Researcher: The target is a DUF3791 domain-containing protein from Bacteroidales.

Target sequence: MSLRISSDEELKTIFVSSCIETVANHLECSASDVYLRMQRVGFIEGYIWKYYDTLHTQSREYVLDDVLEALNNWEKVKITNNKDT

Starting nanobody, numbered sequentially along the chain: EVQLQASGGGLVQAGGSLRLSCAASGRTFGVNALAWFRQAPGKEREFVTAIRWSDGKTSYTDSVKGRFTISRDNAKNTVYLEMNSLKPEDTAVYYCATAPPGGFHLLLHSEHAEYWGQGTQVTVSS

A model of the two together, with the target as the first chain:
């Protein structure tokens, strides 16, 4: 059985936390607010975690720029889809 | 779903120029970047260039820097690729692609593109 998180999963978790803190510092808001914003639209697993192999090799500034743009895009699509209920 | 229409290919002599267009239609809400890829016969599809919709940020593969220019017309949902100083090794089918709602960075990698145009043939004779 595997109750241990692999070192790869630990690195992904650290990277996700780093993305959240970087966005929060840029937007001058709490990390908690950023986390909730991302969680609401499934951005952490659907984007940051899923594309870790691509994203973690880039500079902090490049990742901030991409993550901010992608989060905004993710929210626009998710809000629009929710109006279909 | 997004439809992409690439056009502007043709036959040109080495040193010549071509302008490609990629028009996006359908559900373009959430399209945030477009990229050009190319595939020569017997080779894997490779990244050429991409542009971000919001601010015009660009990226180019090294072999085309200084010769190719990507631009956008947001009003027409269209991206242009100006290809100058063309070489025989630029011969390929050129594809445009996008990955909404993904970010600009993902389009540097063809495996992350979700929507593809049908491609346009560029042939550069020596």
């Amino acid at each position: 059985m595997s109750l241990r998180i692999s070192s790869d999963e630990e690195l992904k978790t650290i990277f996700v936390s780093s993305c959240i803190e970087t966005v929060a510092n840029h937007l001058e808001c709490s990390a908690s607010d950023v986390y909730l914003r991302m969680q609401r639209v499934g951005f952490i697993e659907g984007y940051i975690w899923k594309y870790y192999d691509t994203l973690h090799t880039q500079s902090r500034e490049y990742v901030l720029d991409d993550v901010l743009e992608a989060l905004n895009n993710w929210e626009k699509v998710k809000i629009t889809n929710n109006k279909d209920t | 779903e997004v439809q992409l229409q690439a056009s502007g290919g043709g036959l040109v002599q080495a040193g010549g120029s071509l302008r490609l267009s990629c028009a996006a239609s359908g559900r373009t809400f959430g399209v945030n970047a477009l990229a050009w890829f190319r595939q020569a016969p017997g080779k894997e599809r490779e990244f050429v260039t991409a542009i971000r919709w919001s601010d015009g940020k660009t990226s180019y593969t090294d072999s085309v820097k200084g010769r190719f220019t990507i631009s956008r017309d947001n009003a027409k949902n269209t991206v242009y690729l100006e290809m100058n100083s063309l070489k025989p090794e630029d011969t390929a089918v050129y594809y445009c692609a996008t990955a909404p709602p993904g970010g600009f960075h993902l389009l540097l990698h063809s495996e992350h593109a979700e929507y593809w145009g049908q491609g346009t043939q560029v042939t550069v004779s020596s």

Modeller: All structures and changes in binding here are computed predictions, not measurements.

Researcher: The first round is p.Phe104Glu, in the nanobody's CDR3. What happens?

Modeller: Phe104 only grazes the target's Asp66, yet the mutation ranks worse and is dropped. The variant has no reliable binding position. Acid beside acid may be unfavorable, or the ring may help shape the loop.

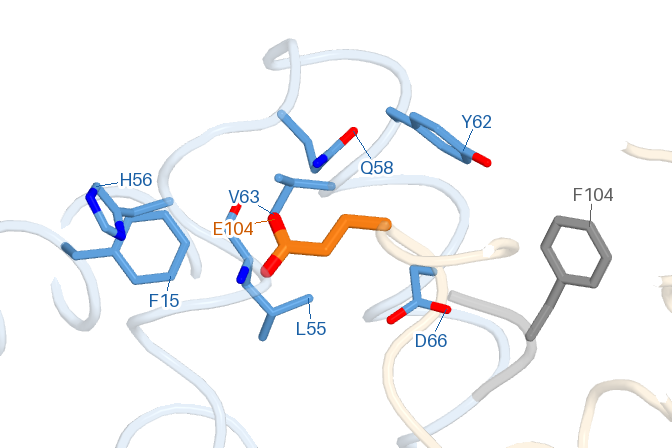
p.Phe104Glu laid onto the earlier pose near target Tyr62 and Asp66, with the old side chain gray, the new one orange and target residues blue. In every panel, a dashed line is a polar contact in that particular model; the discussion ignores those that don't recur across predictions.

Researcher: What about p.Phe29Ala in CDR1?

Modeller: Phe29 rests against the target's Lys76 and Thr80. The mutation is predicted to be harmless but no improvement, so it is not kept. Ala29 just brushes target Val77, while the nanobody's Arg27 gains a hydrogen bond to target Asn81. The ring seems dispensable, or the new bond offsets its loss.

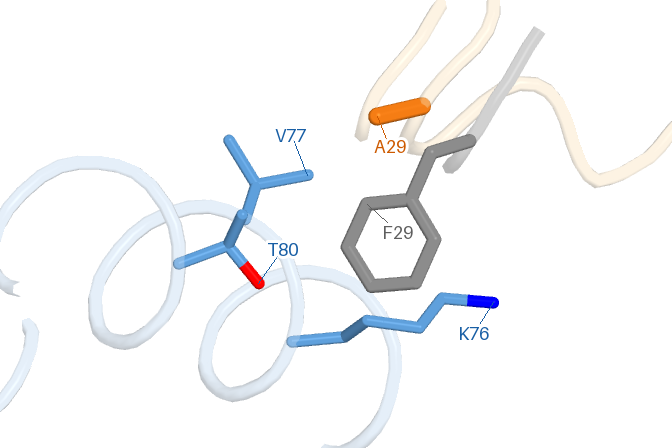
p.Phe29Ala with target Lys76, Val77 and Thr80.

Researcher: And p.Pro101Leu in CDR3?

Modeller: Pro101 lies against the target's Asn73, Trp74 and Val77. Leucine ranks about the same, so the starting design stays. Leu101 still touches Trp74 and Val77 and adds a backbone hydrogen bond to Trp74. The nanobody's Leu106 gains contacts with target Leu55 and Asp66, but its Phe29 leaves target Lys76. Gains and losses may cancel.

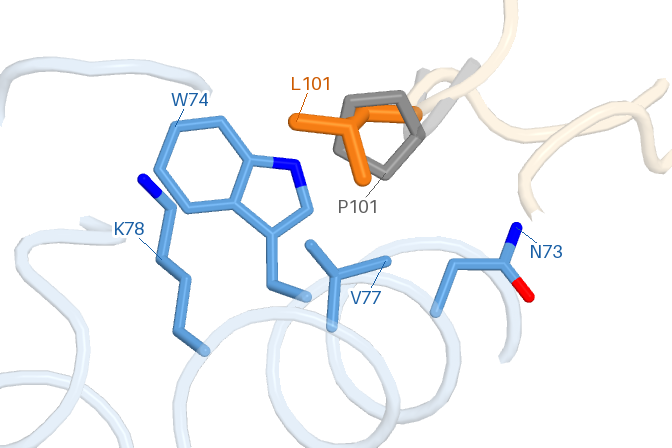
p.Pro101Leu with target Asn73, Trp74 and Val77.

Researcher: How does p.Leu106Gly fare, further along CDR3?

Modeller: Leu106 nestles against the target's Tyr47, Tyr51 and Thr54. Glycine is predicted to impair binding and is discarded. The nanobody can no longer be placed with confidence, probably because this largely hydrophobic patch loses the side chain that covers it.

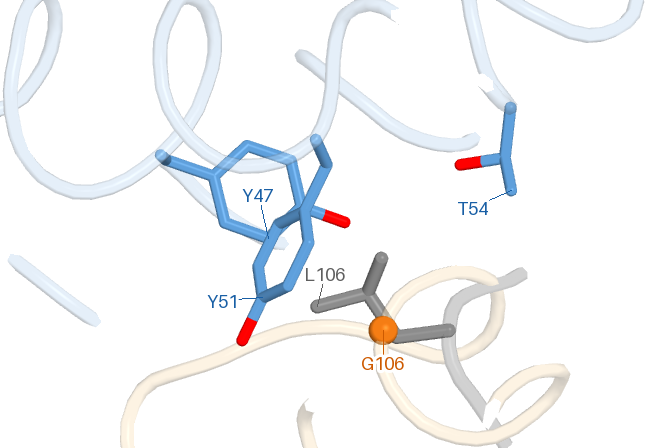
p.Leu106Gly with target Tyr47, Tyr51 and Thr54.

Researcher: What does p.Pro101Gln do?

Modeller: It replaces the proline beside the target's Asn73, Trp74 and Val77. It is predicted to be helpful, and this becomes the best design so far. Gln101 hydrogen-bonds to target Lys50 and, through the backbone, to Trp74, while the nanobody's Phe29 loses target Lys76. Leucine makes the Trp74 bond too without ranking better, so glutamine's polar amide may be the difference.

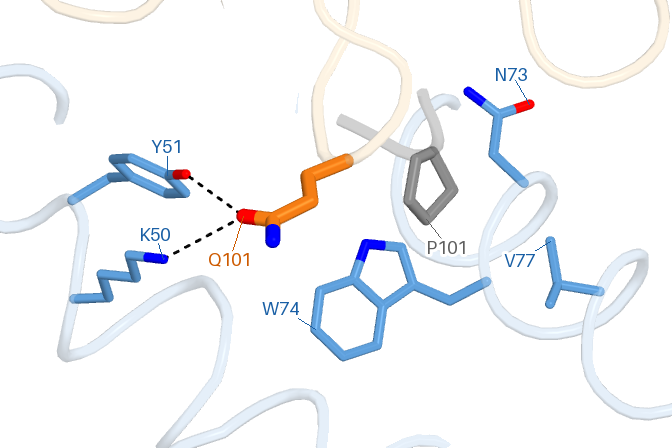
p.Pro101Gln with target Lys50, Trp74 and Val77.

Researcher: With Gln101 in place, what about p.Gly102Leu next door?

Modeller: Gly102 has only faint contact with the target's Tyr47 and Asn73. Leucine is predicted to improve binding and joins Gln101 in the best design so far. It settles against target Tyr47 and Tyr51, likely covering aromatic surface that glycine leaves bare. The rest of the loop engages too: Gly103 and His105 gain backbone hydrogen bonds to target Tyr47 and Asp66 respectively, and Leu106 reaches target Leu55.

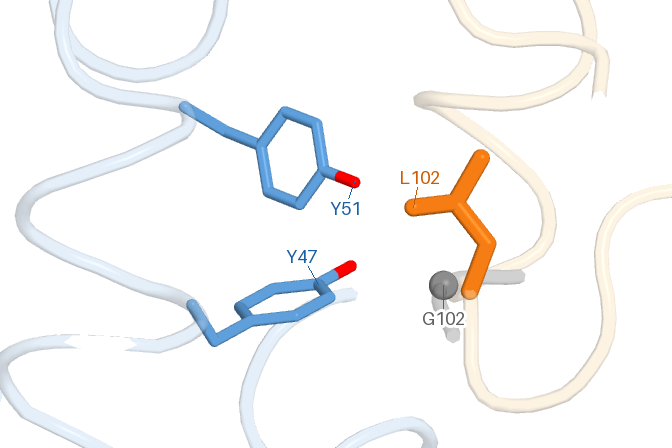
p.Gly102Leu with target Tyr47 and Tyr51.

Researcher: How does p.Phe104Glu behave in this new background?

Modeller: Here Phe104 makes a backbone hydrogen bond to the target's Glu69. The mutation ranks far worse and is dropped, with no dependable model of the complex. Target Asp65, Asp66 and Glu69 lie nearby, so repulsion is plausible, though losing the ring could matter as much.

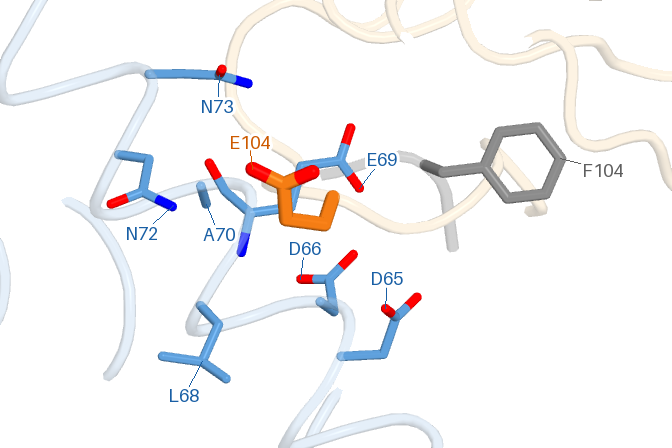
p.Phe104Glu laid onto the earlier pose near target Asp65, Asp66 and Glu69.

Researcher: And p.Leu106Pro?

Modeller: Leu106 now contacts the target's Tyr47, Tyr51, Thr54 and Leu55, and its backbone hydrogen-bonds to Asp66. Proline is predicted to be very harmful, so leucine stays. The binding arrangement becomes uncertain. Proline has less reach, lacks a backbone NH and restricts the loop's shape, any of which could spoil the fit.

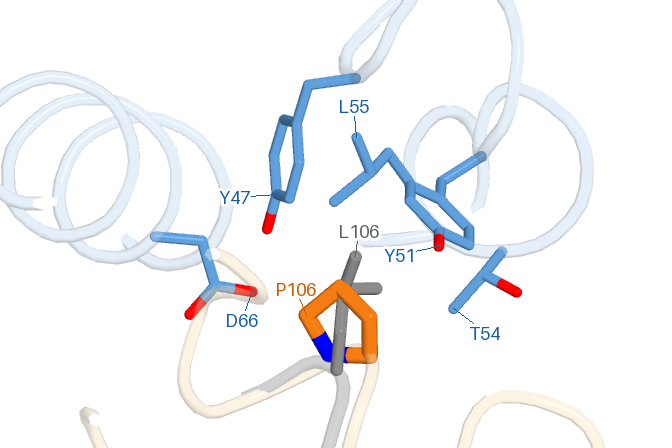
p.Leu106Pro with target Tyr47, Tyr51, Thr54, Leu55 and Asp66.

Researcher: Over in CDR2, what comes of p.Arg52Glu?

Modeller: Arg52 forms salt bridges with the target's Asp65 and Glu69. Reversing its charge is predicted to impair binding severely, and the mutation is rejected. Glu52 sits against Glu69, so attraction presumably turns into repulsion. The nanobody's His105 also loses its hydrogen bond to target Asp65, although its Arg27 gains one to target Asn81.

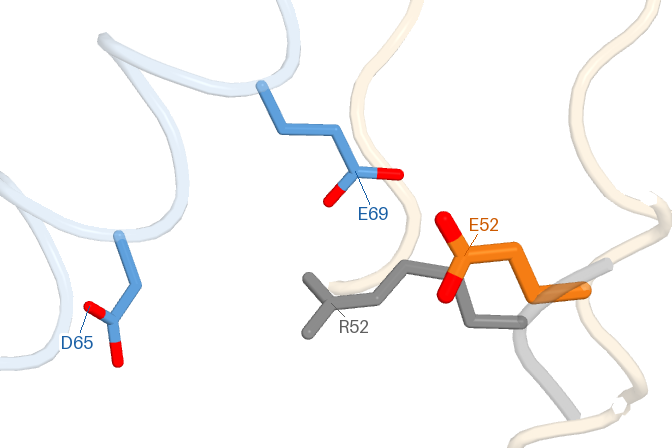
p.Arg52Glu with target Asp65 and Glu69.

Researcher: What about p.Leu106Gly on the best design so far?

Modeller: It removes the side chain lying among the target's Tyr47, Tyr51, Thr54 and Leu55. The variant ranks far worse and is set aside. As in the starting background, no convincing placement emerges. Glycine can still make backbone hydrogen bonds, which suggests that the leucine side chain itself matters.

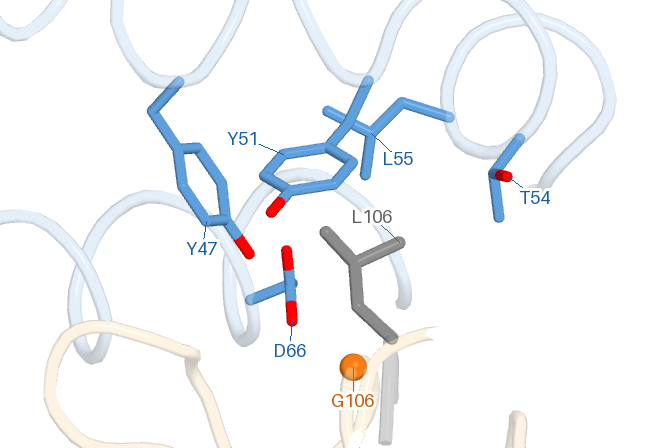
p.Leu106Gly with target Tyr47, Tyr51, Thr54, Leu55 and Asp66.

Researcher: What happens with p.Gly103Glu in CDR3?

Modeller: Gly103 hydrogen-bonds through its backbone to the target's Tyr47. Glutamate is predicted to be strongly harmful and is not kept. The position of the nanobody becomes unclear. There may be no room for a side chain, or the loop may need backbone angles that favor glycine. Nearby target Asp66 and Glu69 could add repulsion.

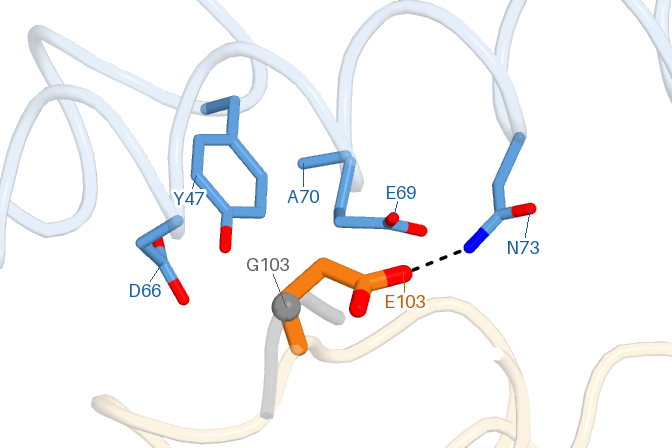
p.Gly103Glu with target Tyr47, Asp66 and Glu69.

Researcher: And p.Arg52Leu?

Modeller: This replaces the arginine paired with the target's Asp65 and Glu69 with an uncharged residue. It ranks worse, so arginine stays. Leu52 touches Glu69 but cannot form salt bridges. The nanobody's His105 again loses its bond to target Asp65, while its Pro100 gains a backbone hydrogen bond to target Asn73. The setback is smaller than with glutamate, consistent with a site that prefers positive to neutral, and neutral to negative.

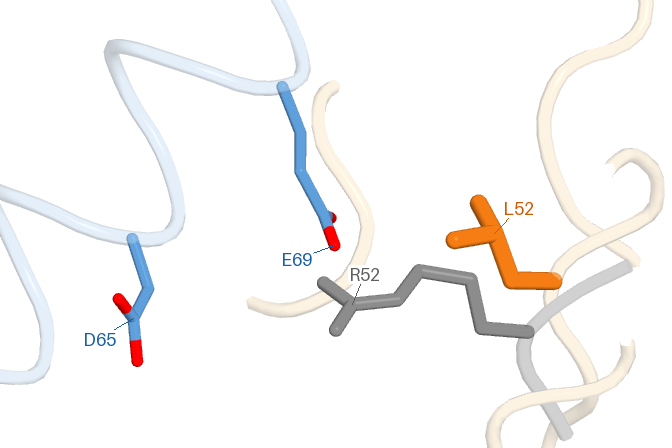
p.Arg52Leu with target Asp65 and Glu69.

Researcher: How does p.Leu102Phe compare?

Modeller: Leu102 sits against the target's Tyr47 and Tyr51. Phenylalanine is predicted to impair binding greatly and is dropped. It still contacts both tyrosines, and both it and the nanobody's Pro100 gain backbone hydrogen bonds to target Asn73. However, the nanobody's His109 and His112 lose their contact and hydrogen bond, respectively, with target Thr54. The bulkier ring may shift the loop and lift its far end away.

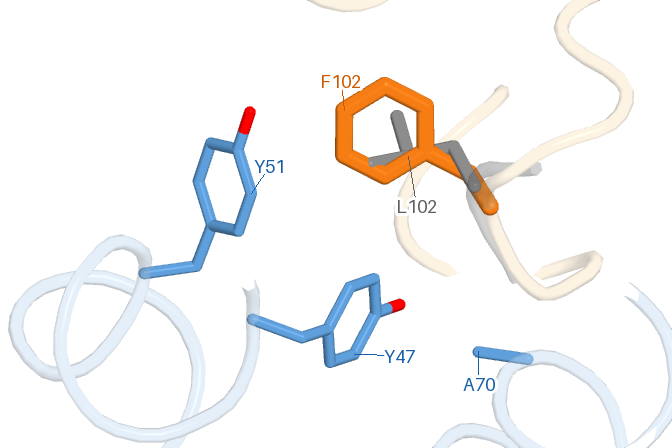
p.Leu102Phe with target Tyr47, Tyr51 and Ala70.

Researcher: What about p.Phe104Gln?

Modeller: Phe104's contact is its backbone hydrogen bond to the target's Glu69. Glutamine ranks far worse and is discarded, leaving no trustworthy pose. Since it is neutral, charge alone is unlikely to explain the glutamate results. The ring may support the loop's conformation, but the contacts do not establish that.

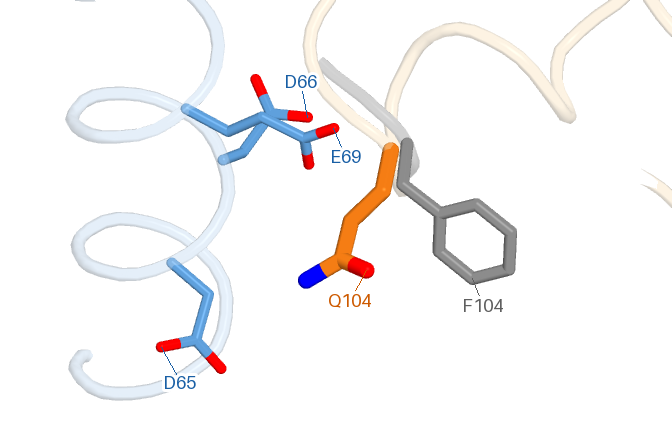
p.Phe104Gln with target Asp65, Asp66 and Glu69.

Researcher: Back in CDR1, what does p.Phe29Leu do?

Modeller: Phe29 now leans on the target's Thr80. Leucine is predicted to improve binding greatly, and it joins Gln101 and Leu102 in the best design so far. Leu29 contacts both target Val77 and Thr80. The nanobody's Gly30 gains a backbone hydrogen bond to target Asn73, while its Asn32 loses contact with that residue. Leucine may fit this helix surface more closely than the ring while offering more contact than alanine, though alanine's result comes from the starting background.

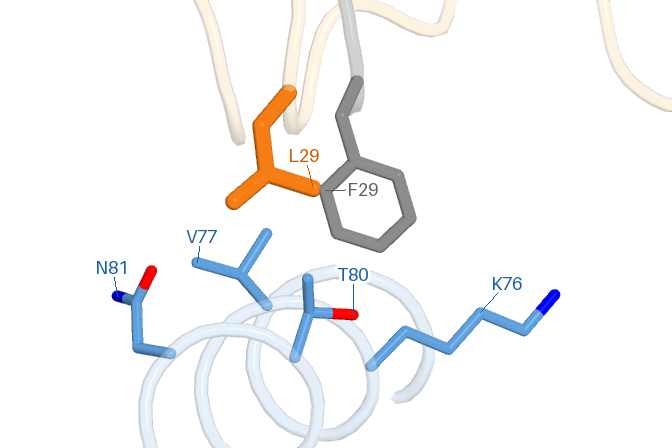
p.Phe29Leu with target Val77 and Thr80.

Researcher: With Leu29 included, how does p.His105Arg in CDR3 fare?

Modeller: His105 touches the target's Tyr62, Asp65 and Asp66, with a hydrogen bond to Asp65 and a backbone one to Asp66. Arginine is predicted to be very harmful and is rejected. Arg105 forms a salt bridge with Asp65 and a backbone bond to Tyr62, which it still touches, but loses Asp66. The nanobody's Arg52 loses its own bridge to Asp65, and its Leu106 and Gly30 lose backbone bonds to target Asp66 and Asn73. The longer side chain seems to compete with Arg52 and unsettle the surrounding network.

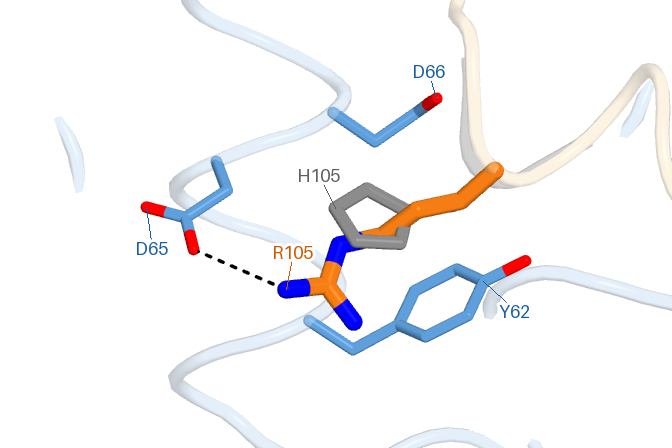
p.His105Arg with target Tyr62, Asp65 and Asp66.

Researcher: And p.Leu106Phe?

Modeller: Leu106 covers the target's Tyr47, Tyr51, Thr54 and Leu55, with its backbone bonded to Asp66. The variant ranks far worse, so leucine remains. Phe106 keeps Tyr51, Thr54 and Leu55 but loses Tyr47 and the Asp66 bond. The nanobody's Gln101 also comes away from target Trp74 and Val77. New contacts, including a salt bridge from nanobody Lys57 to target Asp65, apparently do not compensate. Together with glycine and proline, this suggests that the site needs leucine's shape as well as its hydrophobicity.

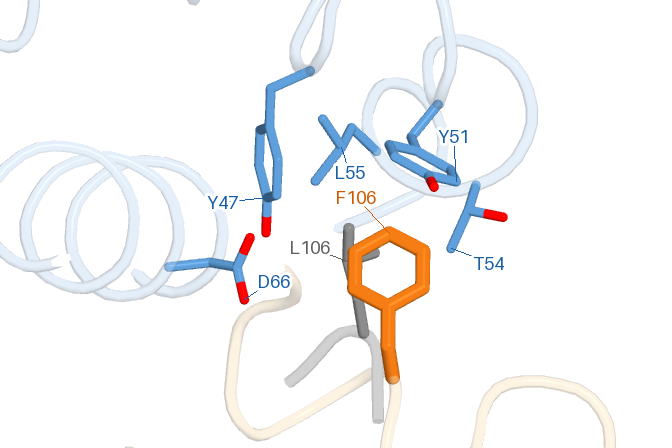
p.Leu106Phe with target Tyr47, Tyr51, Thr54, Leu55 and Asp66.

Researcher: What comes of p.Gly103Gln?

Modeller: Gly103 still has its backbone hydrogen bond to the target's Tyr47. Glutamine is predicted to impair binding severely and is not kept. No credible bound arrangement is found. Neutral glutamine fares like glutamate, pointing to limited space or backbone geometry more than charge.

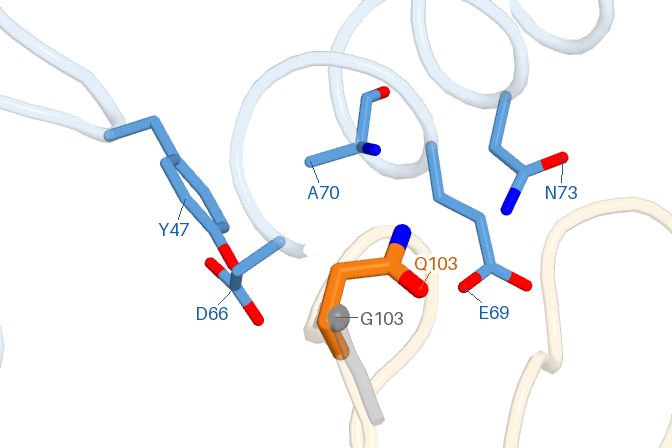
p.Gly103Gln with target Tyr47, Asp66 and Glu69.

Researcher: Which design is best overall?

Modeller: The one carrying p.Phe29Leu, p.Pro101Gln and p.Gly102Leu. It ranks far better than the start, and its interface is predicted with confidence, though whether it really binds is unknown.

Its sequence: EVQLQASGGGLVQAGGSLRLSCAASGRTLGVNALAWFRQAPGKEREFVTAIRWSDGKTSYTDSVKGRFTISRDNAKNTVYLEMNSLKPEDTAVYYCATAPQLGFHLLLHSEHAEYWGQGTQVTVSS

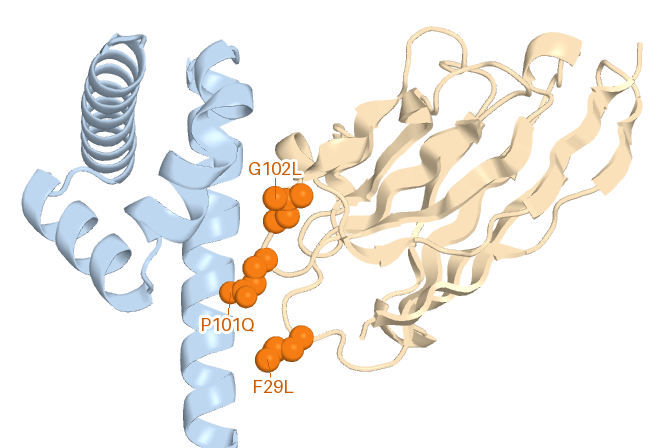
The whole final complex, with the target pale blue, the nanobody pale orange and the side chains that differ from the start as orange spheres.

Researcher: So what does this target want from a binder?

Modeller: The predictions favor medium-sized aliphatic side chains against its helices. The nanobody's Leu106 covers target Tyr47, Tyr51, Thr54 and Leu55, its Leu102 meets Tyr51, and its Leu29 meets Val77 and Thr80. Leucine ranks far above phenylalanine at all of these positions. Glutamine is favored at nanobody position 101, against target Trp74 and Val77, although its bond to Lys50 is absent from the final model, leaving the reason uncertain.

At the target's acidic patch of Asp65, Asp66 and Glu69, the predictions favor a positive charge at nanobody position 52 and a compact hydrogen-bonding histidine at 105. They also favor keeping the nanobody's Gly103 and Phe104, which make backbone bonds to target Tyr47 and Glu69, and probably the contacts of its His109 and His112 with target Thr54.

They argue against an acidic or hydrophobic residue at 52, a competing arginine at 105, glutamate or glutamine at 103 or 104, and shrinking, stiffening or enlarging Leu106.